Reading a minibinder interface on a HipA N-terminal domain

The surface this binder covers is made mostly of loops, with a few helical residues and a strand among them, and it mixes nonpolar patches with acidic side chains. It belongs to a HipA N-terminal domain-containing protein from Cytophagales. The minibinder has 77 residues and lays two helices against it. All structures and outcomes here come from a structural model, so they are plausible predictions that no experiment has checked.

Target sequence: MLSVLKGLFKEPLGMARTKTQVQSHEKFELGYKELEIGTLTFKDGVWVFKYADEFKSQNEIQPMIDFPDTNKTYRSDELWPFFLSRIPGLSQPAVKELLRKEKINEEDEAALLKRFGKTSITSPFTLVPEMA

Starting binder: QEEDLTEDDLESFRRLQERLLLNMQQNYQILMKEQAEASGGSSESSDFDFEEFKQNFLEDAEDVVERFLRRRLRRRQ

Each variant is built on the working design, the best binder so far, and compared with it. Substitutions always refer to the binder.

Q: On the first helix, Asn23 touches the target's Ile65 and Leu31 rests on the target's Pro124. What does Asn23Met/Leu31Phe do?

A: It outperforms the starting binder in silico and becomes the working design. Met23 reaches the target's Phe82, while Phe31 spreads across target Thr122, Ser123 and Pro124. Both plausibly bury more nonpolar surface, though their contributions cannot be separated.

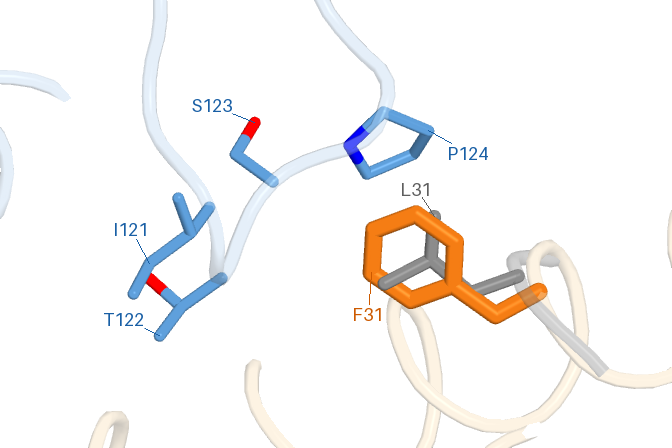
Leu31Phe beside target Ile121 to Pro124, with the old side chain gray, the new one orange and target residues blue. In every panel, a dashed line is a polar contact in that particular model; the discussion ignores those that don't recur across predictions.

Q: Leu20 only grazes the target's Pro81, and Arg72, on the second helix, forms a salt bridge with the target's Glu78. How does Leu20Val/Arg72Glu fare?

A: It comes out behind in the prediction. Val20 is just as marginal, Glu72 finds no lasting partner, and the binder's Arg71 also loses its bridge to Glu78. Placing a negative charge near an acidic patch is the likelier cost.

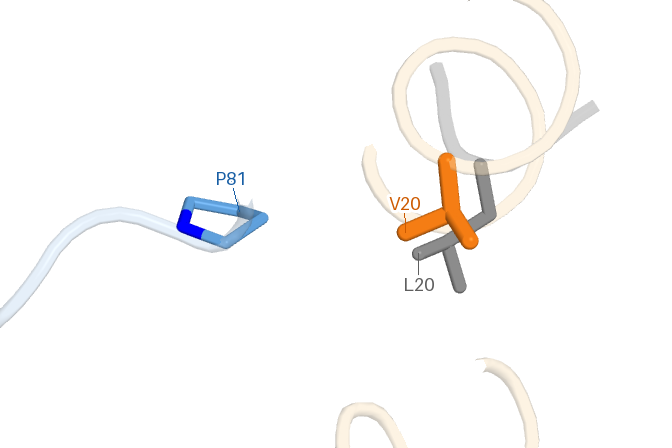
Leu20Val near target Pro81, with the old binder superimposed on the new pose.

Q: Ile30 nestles against the target's Tyr32, Pro124 and Phe125, while Glu66 has no stable target contact. What follows from Ile30Thr/Glu66Ala?

A: The variant underperforms in silico. Thr30 keeps Tyr32 and Pro124 but loses Phe125, and Ala66 remains out of contact. The binder's Asp63 also drops its hydrogen bond to the backbone of target Gly89. A smaller, more polar residue probably fills this ring-lined site less well.

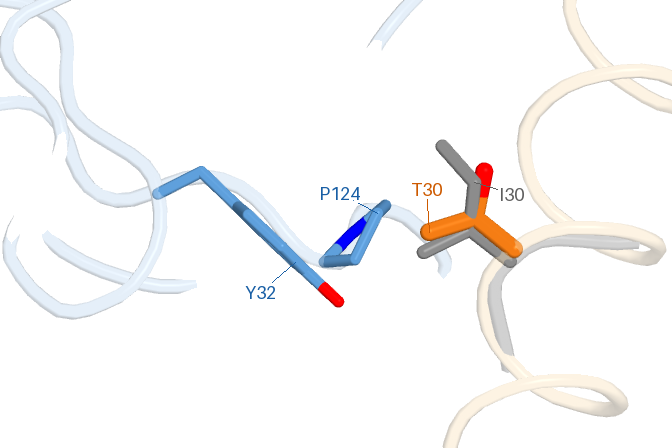
Ile30Thr with target Tyr32 and Pro124, the old binder overlaid on the new pose.

Q: Glu18 makes no lasting contact, and Arg75 pairs with the target's Glu78. Does Glu18Gln/Arg75Lys matter?

A: The prediction is about level, and the working design stays. Neither new residue holds on to the target. The lost salt bridge may be dispensable because neighboring binder arginines also serve Glu78.

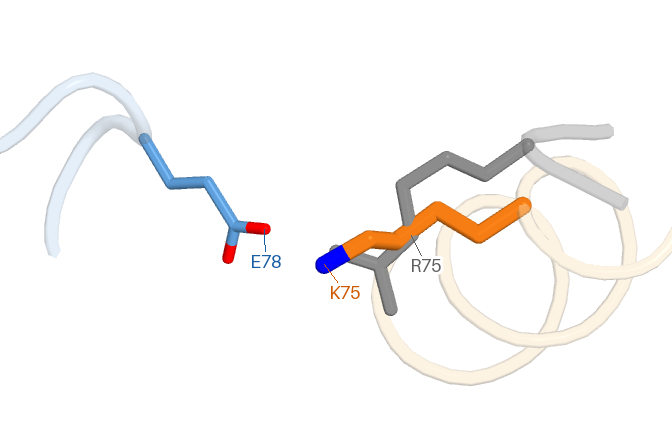
Arg75Lys near target Glu78.

Q: Phe31 covers the target's Thr122 to Pro124, and Asn56 leans on the target's Ile121. What about Phe31Trp/Asn56Ser?

A: This pair falls far behind in the prediction. Trp31 has no stable contact, and Ser56 merely brushes target Thr122. The binder's Val64 also loses target Pro81, and Arg75 its bridge to Glu78. The larger ring may not fit where phenylalanine lies, although shortening residue 56 could share the blame.

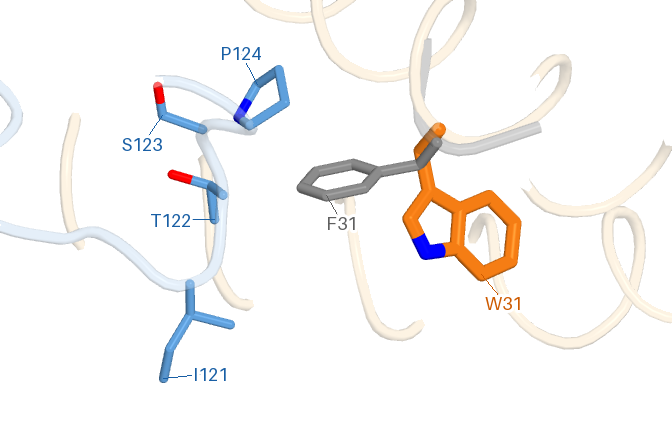
Phe31Trp beside target Ile121, Thr122, Ser123 and Pro124.

Q: Gln26 hydrogen-bonds to the backbone of target Pro63 and touches target Ile65, while Glu66 is free of the target. How does Gln26Leu/Glu66Asp compare?

A: It underperforms in silico. Leu26 only skims Pro63, and Asp66 gains no contact. Branched leucine seems to give up the hydrogen bond without supplying enough packing in return.

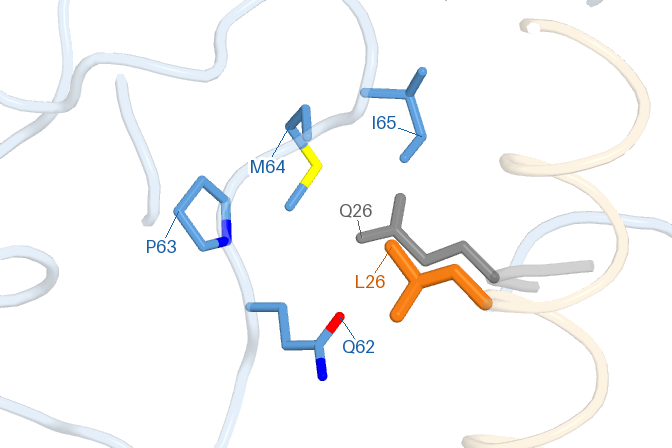
Gln26Leu along the target loop from Gln62 to Ile65.

Q: Met23 meets the target's Phe82, and Glu34 both lies against and hydrogen-bonds to the target's Tyr32. What happens with Met23Val/Glu34Leu?

A: The result comes out behind in the prediction. Val23 still touches Phe82 and Leu34 still touches Tyr32, but leucine cannot make the hydrogen bond. The first helix gains contacts, including with target Pro81, while the second loses hydrogen bonds to target Thr122 and Gly89. Shortening residue 23 may subtly reseat the helices, though either substitution could be responsible.

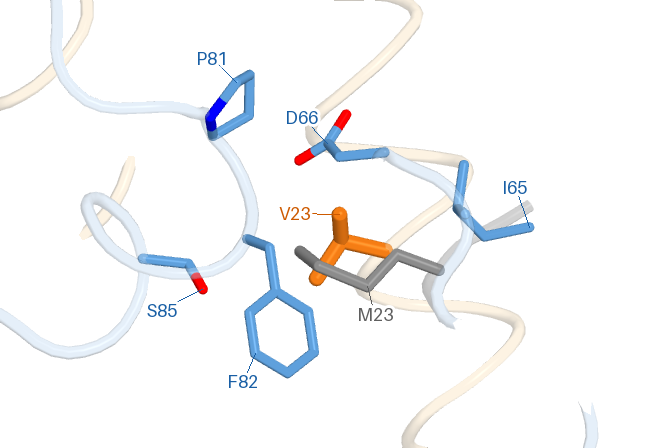
Met23Val among target Ile65, Asp66, Pro81, Phe82 and Ser85.

Q: Gln26 binds the backbone of target Pro63 and touches target Ile65, and Asp60 hydrogen-bonds to target Thr122. Where does Gln26Met/Asp60Gln land?

A: It ends up roughly even in silico and is not kept. Met26 lies along target Gln62, Met64 and Ile65, while Gln60 preserves the bond to Thr122 and rests against it. Unlike leucine, flexible methionine may make up for the missing hydrogen bond through wider packing.

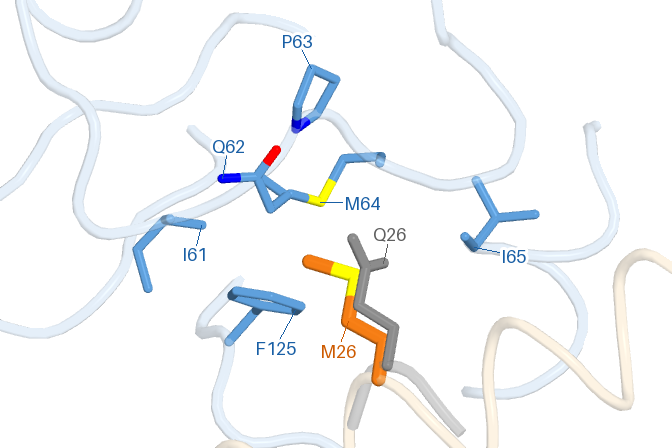
Gln26Met with target Ile61 to Ile65 and Phe125.

Q: Leu16 sits against the target's Pro81, and Phe57 against the target's Thr122. What is the effect of Leu16Val/Phe57Tyr?

A: The variant underperforms in silico. Both new residues keep those partners. The binder's Met23 picks up target Ile65 and Pro81, while Gln26 loses that isoleucine. These contacts do not clearly explain the decline.

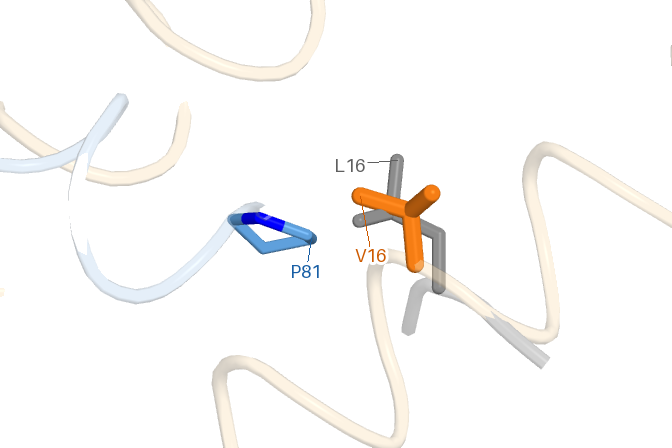
Leu16Val beside target Pro81.

Q: Gln26 and Asn27 hydrogen-bond to the target backbone at Pro63 and Thr122, and touch target Ile65 and Pro124, respectively. How does Gln26Arg/Asn27Arg do?

A: It underperforms by a wide margin in silico. The model cannot place the binder reliably, so no new contacts can be read. Adjacent long, charged side chains probably crowd a closely fitted part of the interface.

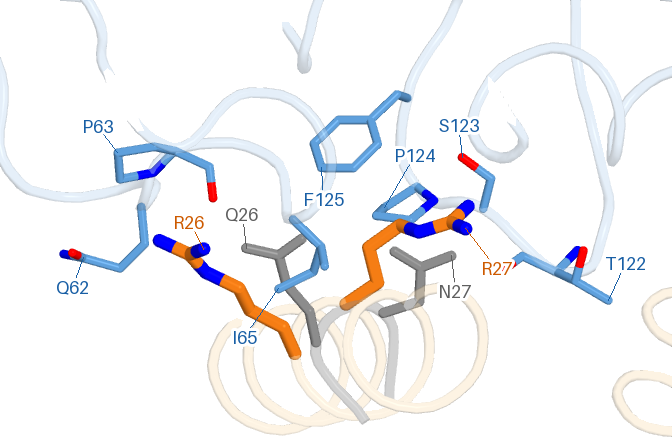
Gln26Arg/Asn27Arg overlaid on the earlier design's pose, near target Gln62, Pro63, Ile65 and Thr122 to Phe125.

Q: Phe31 lies over the target's Thr122 to Pro124, and Arg72 pairs with the target's Glu78. What comes of Phe31Asn/Arg72His?

A: The prediction puts it far behind. Asn31 hardly reaches Pro124, and His72 has no lasting partner. Giving up both ring packing and a salt bridge likely explains this. Together with the tryptophan variant, it suggests that residue 31 needs a nonpolar side chain of the right size.

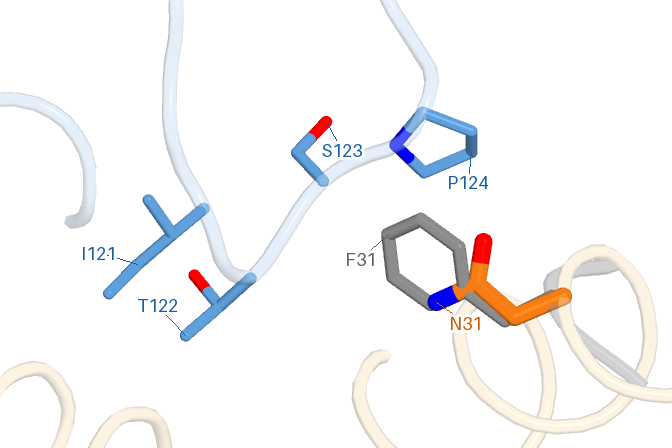
Phe31Asn beside target Ile121 to Pro124.

Q: Arg19 touches the target's Ile65, while the binder's Val65 has no stable target contact. What does Arg19Thr/Val65Ile bring?

A: It comes out ahead in the prediction and becomes the working design. Thr19 touches target Ile65 and Pro81, and the binder's Met23 now reaches both as well. A compact residue may suit this nonpolar patch better than arginine. The binder's new Ile65 stays off the target but could help by stabilizing the binder itself, so neither substitution earns sole credit.

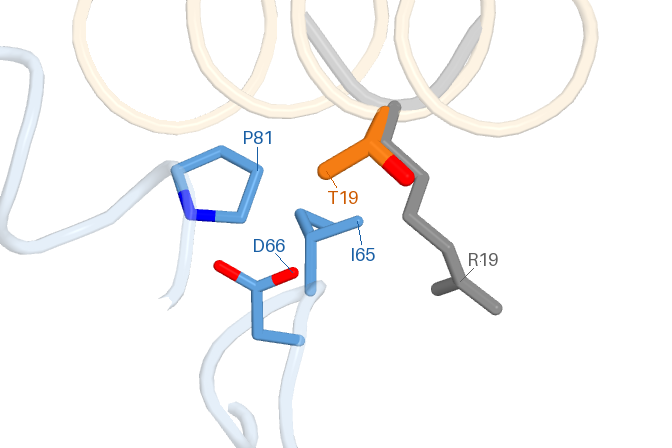
Arg19Thr with target Ile65, Asp66 and Pro81.

Q: Glu2 and Ser46 sit in binder loops, neither in lasting contact with the target. Does Glu2Thr/Ser46Pro change anything?

A: The prediction is essentially unchanged, and the working design stays. Both new residues remain off the interface, which probably explains the tolerance.

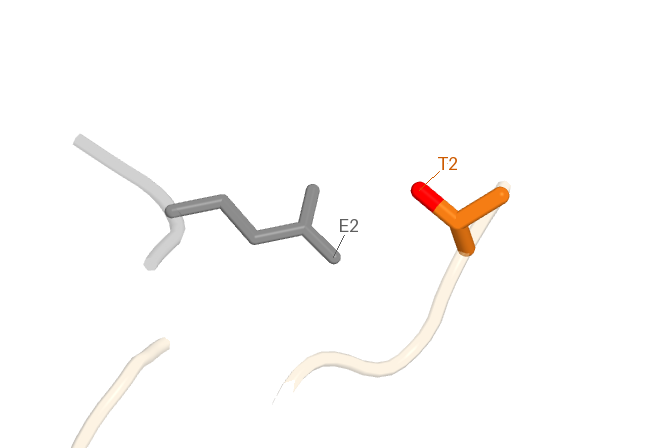
Glu2Thr, with the old binder overlaid on the new pose and no target residue near enough to draw.

Q: Lys33 forms a salt bridge with the target's Glu60, and Phe57 rests on the target's Thr122. How does Lys33Arg/Phe57Leu fare?

A: It underperforms in silico. Arg33 hydrogen-bonds to the backbone of Glu60 in place of the salt bridge, and Leu57 still touches Thr122. Losing the charge pair or the aromatic ring could account for it.

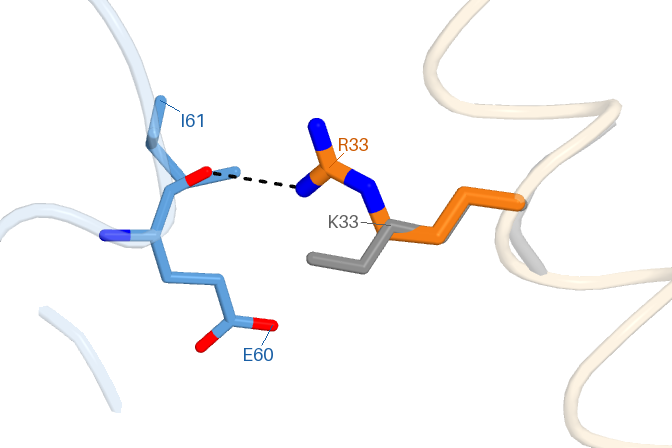
Lys33Arg near target Glu60 and Ile61.

Q: Phe57 touches target Thr122, while Arg67 hydrogen-bonds to the backbone of target Glu106 and forms a salt bridge with target Glu109. What about Phe57Gln/Arg67Ser?

A: This variant comes out far behind in the prediction. Gln57 retains Thr122 and bonds to its backbone, but the binder's Phe53 loses that threonine. Ser67 touches target Leu84 and gives up both of arginine's polar links. That loss is a likely cause, though every variant replacing Phe57 has also trailed.

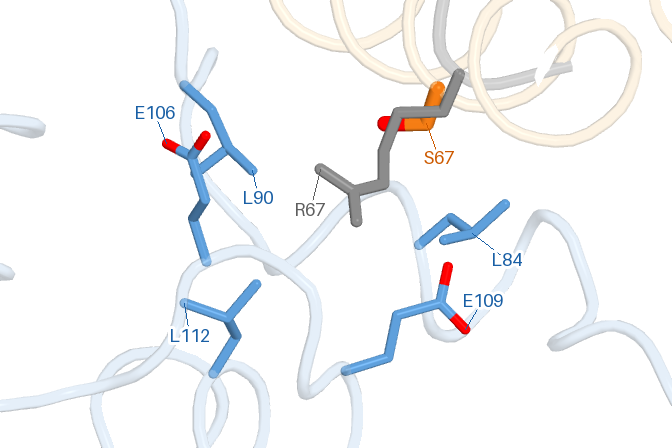
Arg67Ser among target Leu84, Leu90, Glu106, Glu109 and Leu112.

Q: Val64 fits against the target's Pro81, Leu84 and Ser85, and Arg70 has no stable contact. What does Val64Lys/Arg70Ser do?

A: It underperforms heavily in silico, and the binder shifts position. Lys64 keeps Leu84 and Ser85, loses Pro81 and bonds to the backbone of target Ile87, while Ser70 stays unengaged. The binder's hydrogen bonds from Asp60 and Asp63 disappear, as does the Arg67 salt bridge. A long, charged residue in valine's snug site probably displaces the second helix.

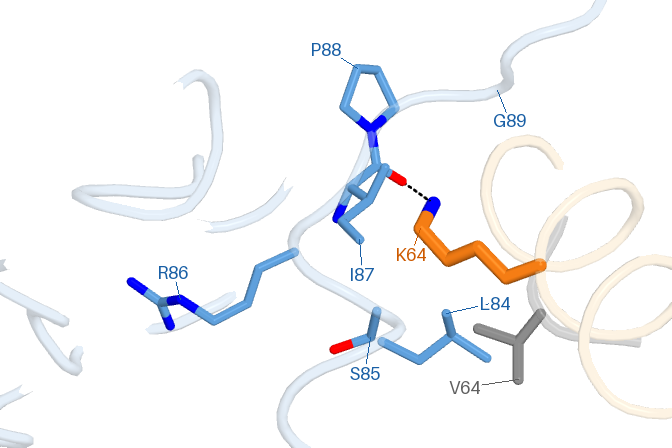
Val64Lys with target Leu84 to Gly89, the old binder overlaid on the new pose.

The best design overall carries Arg19Thr/Asn23Met/Leu31Phe/Val65Ile. It comes out far ahead of the starting binder in the prediction, with a confidently modelled interface.

Final binder: QEEDLTEDDLESFRRLQETLLLMMQQNYQIFMKEQAEASGGSSESSDFDFEEFKQNFLEDAEDVIERFLRRRLRRRQ

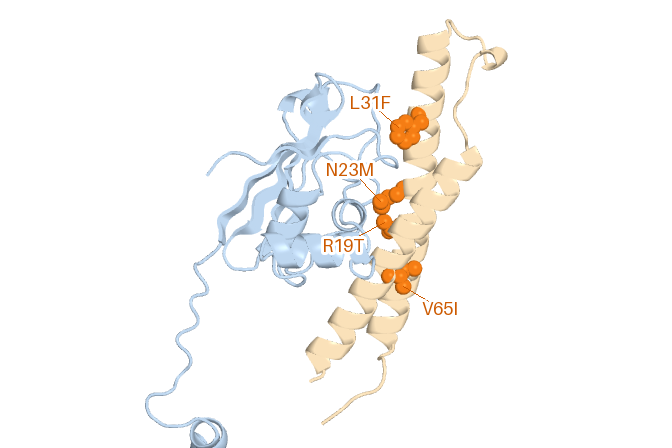
The whole final complex, with the target pale blue, the binder pale orange and side chains that differ from the start as orange spheres.

The predictions favor well-fitted packing at the center of this surface, though paired substitutions leave each position's share uncertain. Around the target's Ile65, Pro81 and Phe82, they favor Leu16, compact Thr19 and flexible Met23, with small, nonpolar Val64 beside target Leu84 and Ser85. Around the target's Tyr32 and Thr122 to Phe125, they favor Ile30 and phenylalanines at binder positions 31 and 57.

Polar contacts complete the modelled fit: binder Asn27 and Asp60 bond to target Thr122, and Glu34 to target Tyr32, while binder position 26 appears to accept glutamine or methionine. The target's acidic residues favor positive partners, with Lys33 at Glu60, Arg67 at Glu109 and Arg72 at Glu78. The predictions argue against arginines together at binder positions 26 and 27, lysine at 64, an oversized or polar residue at 31, and removing the positive charge at 67 or 72.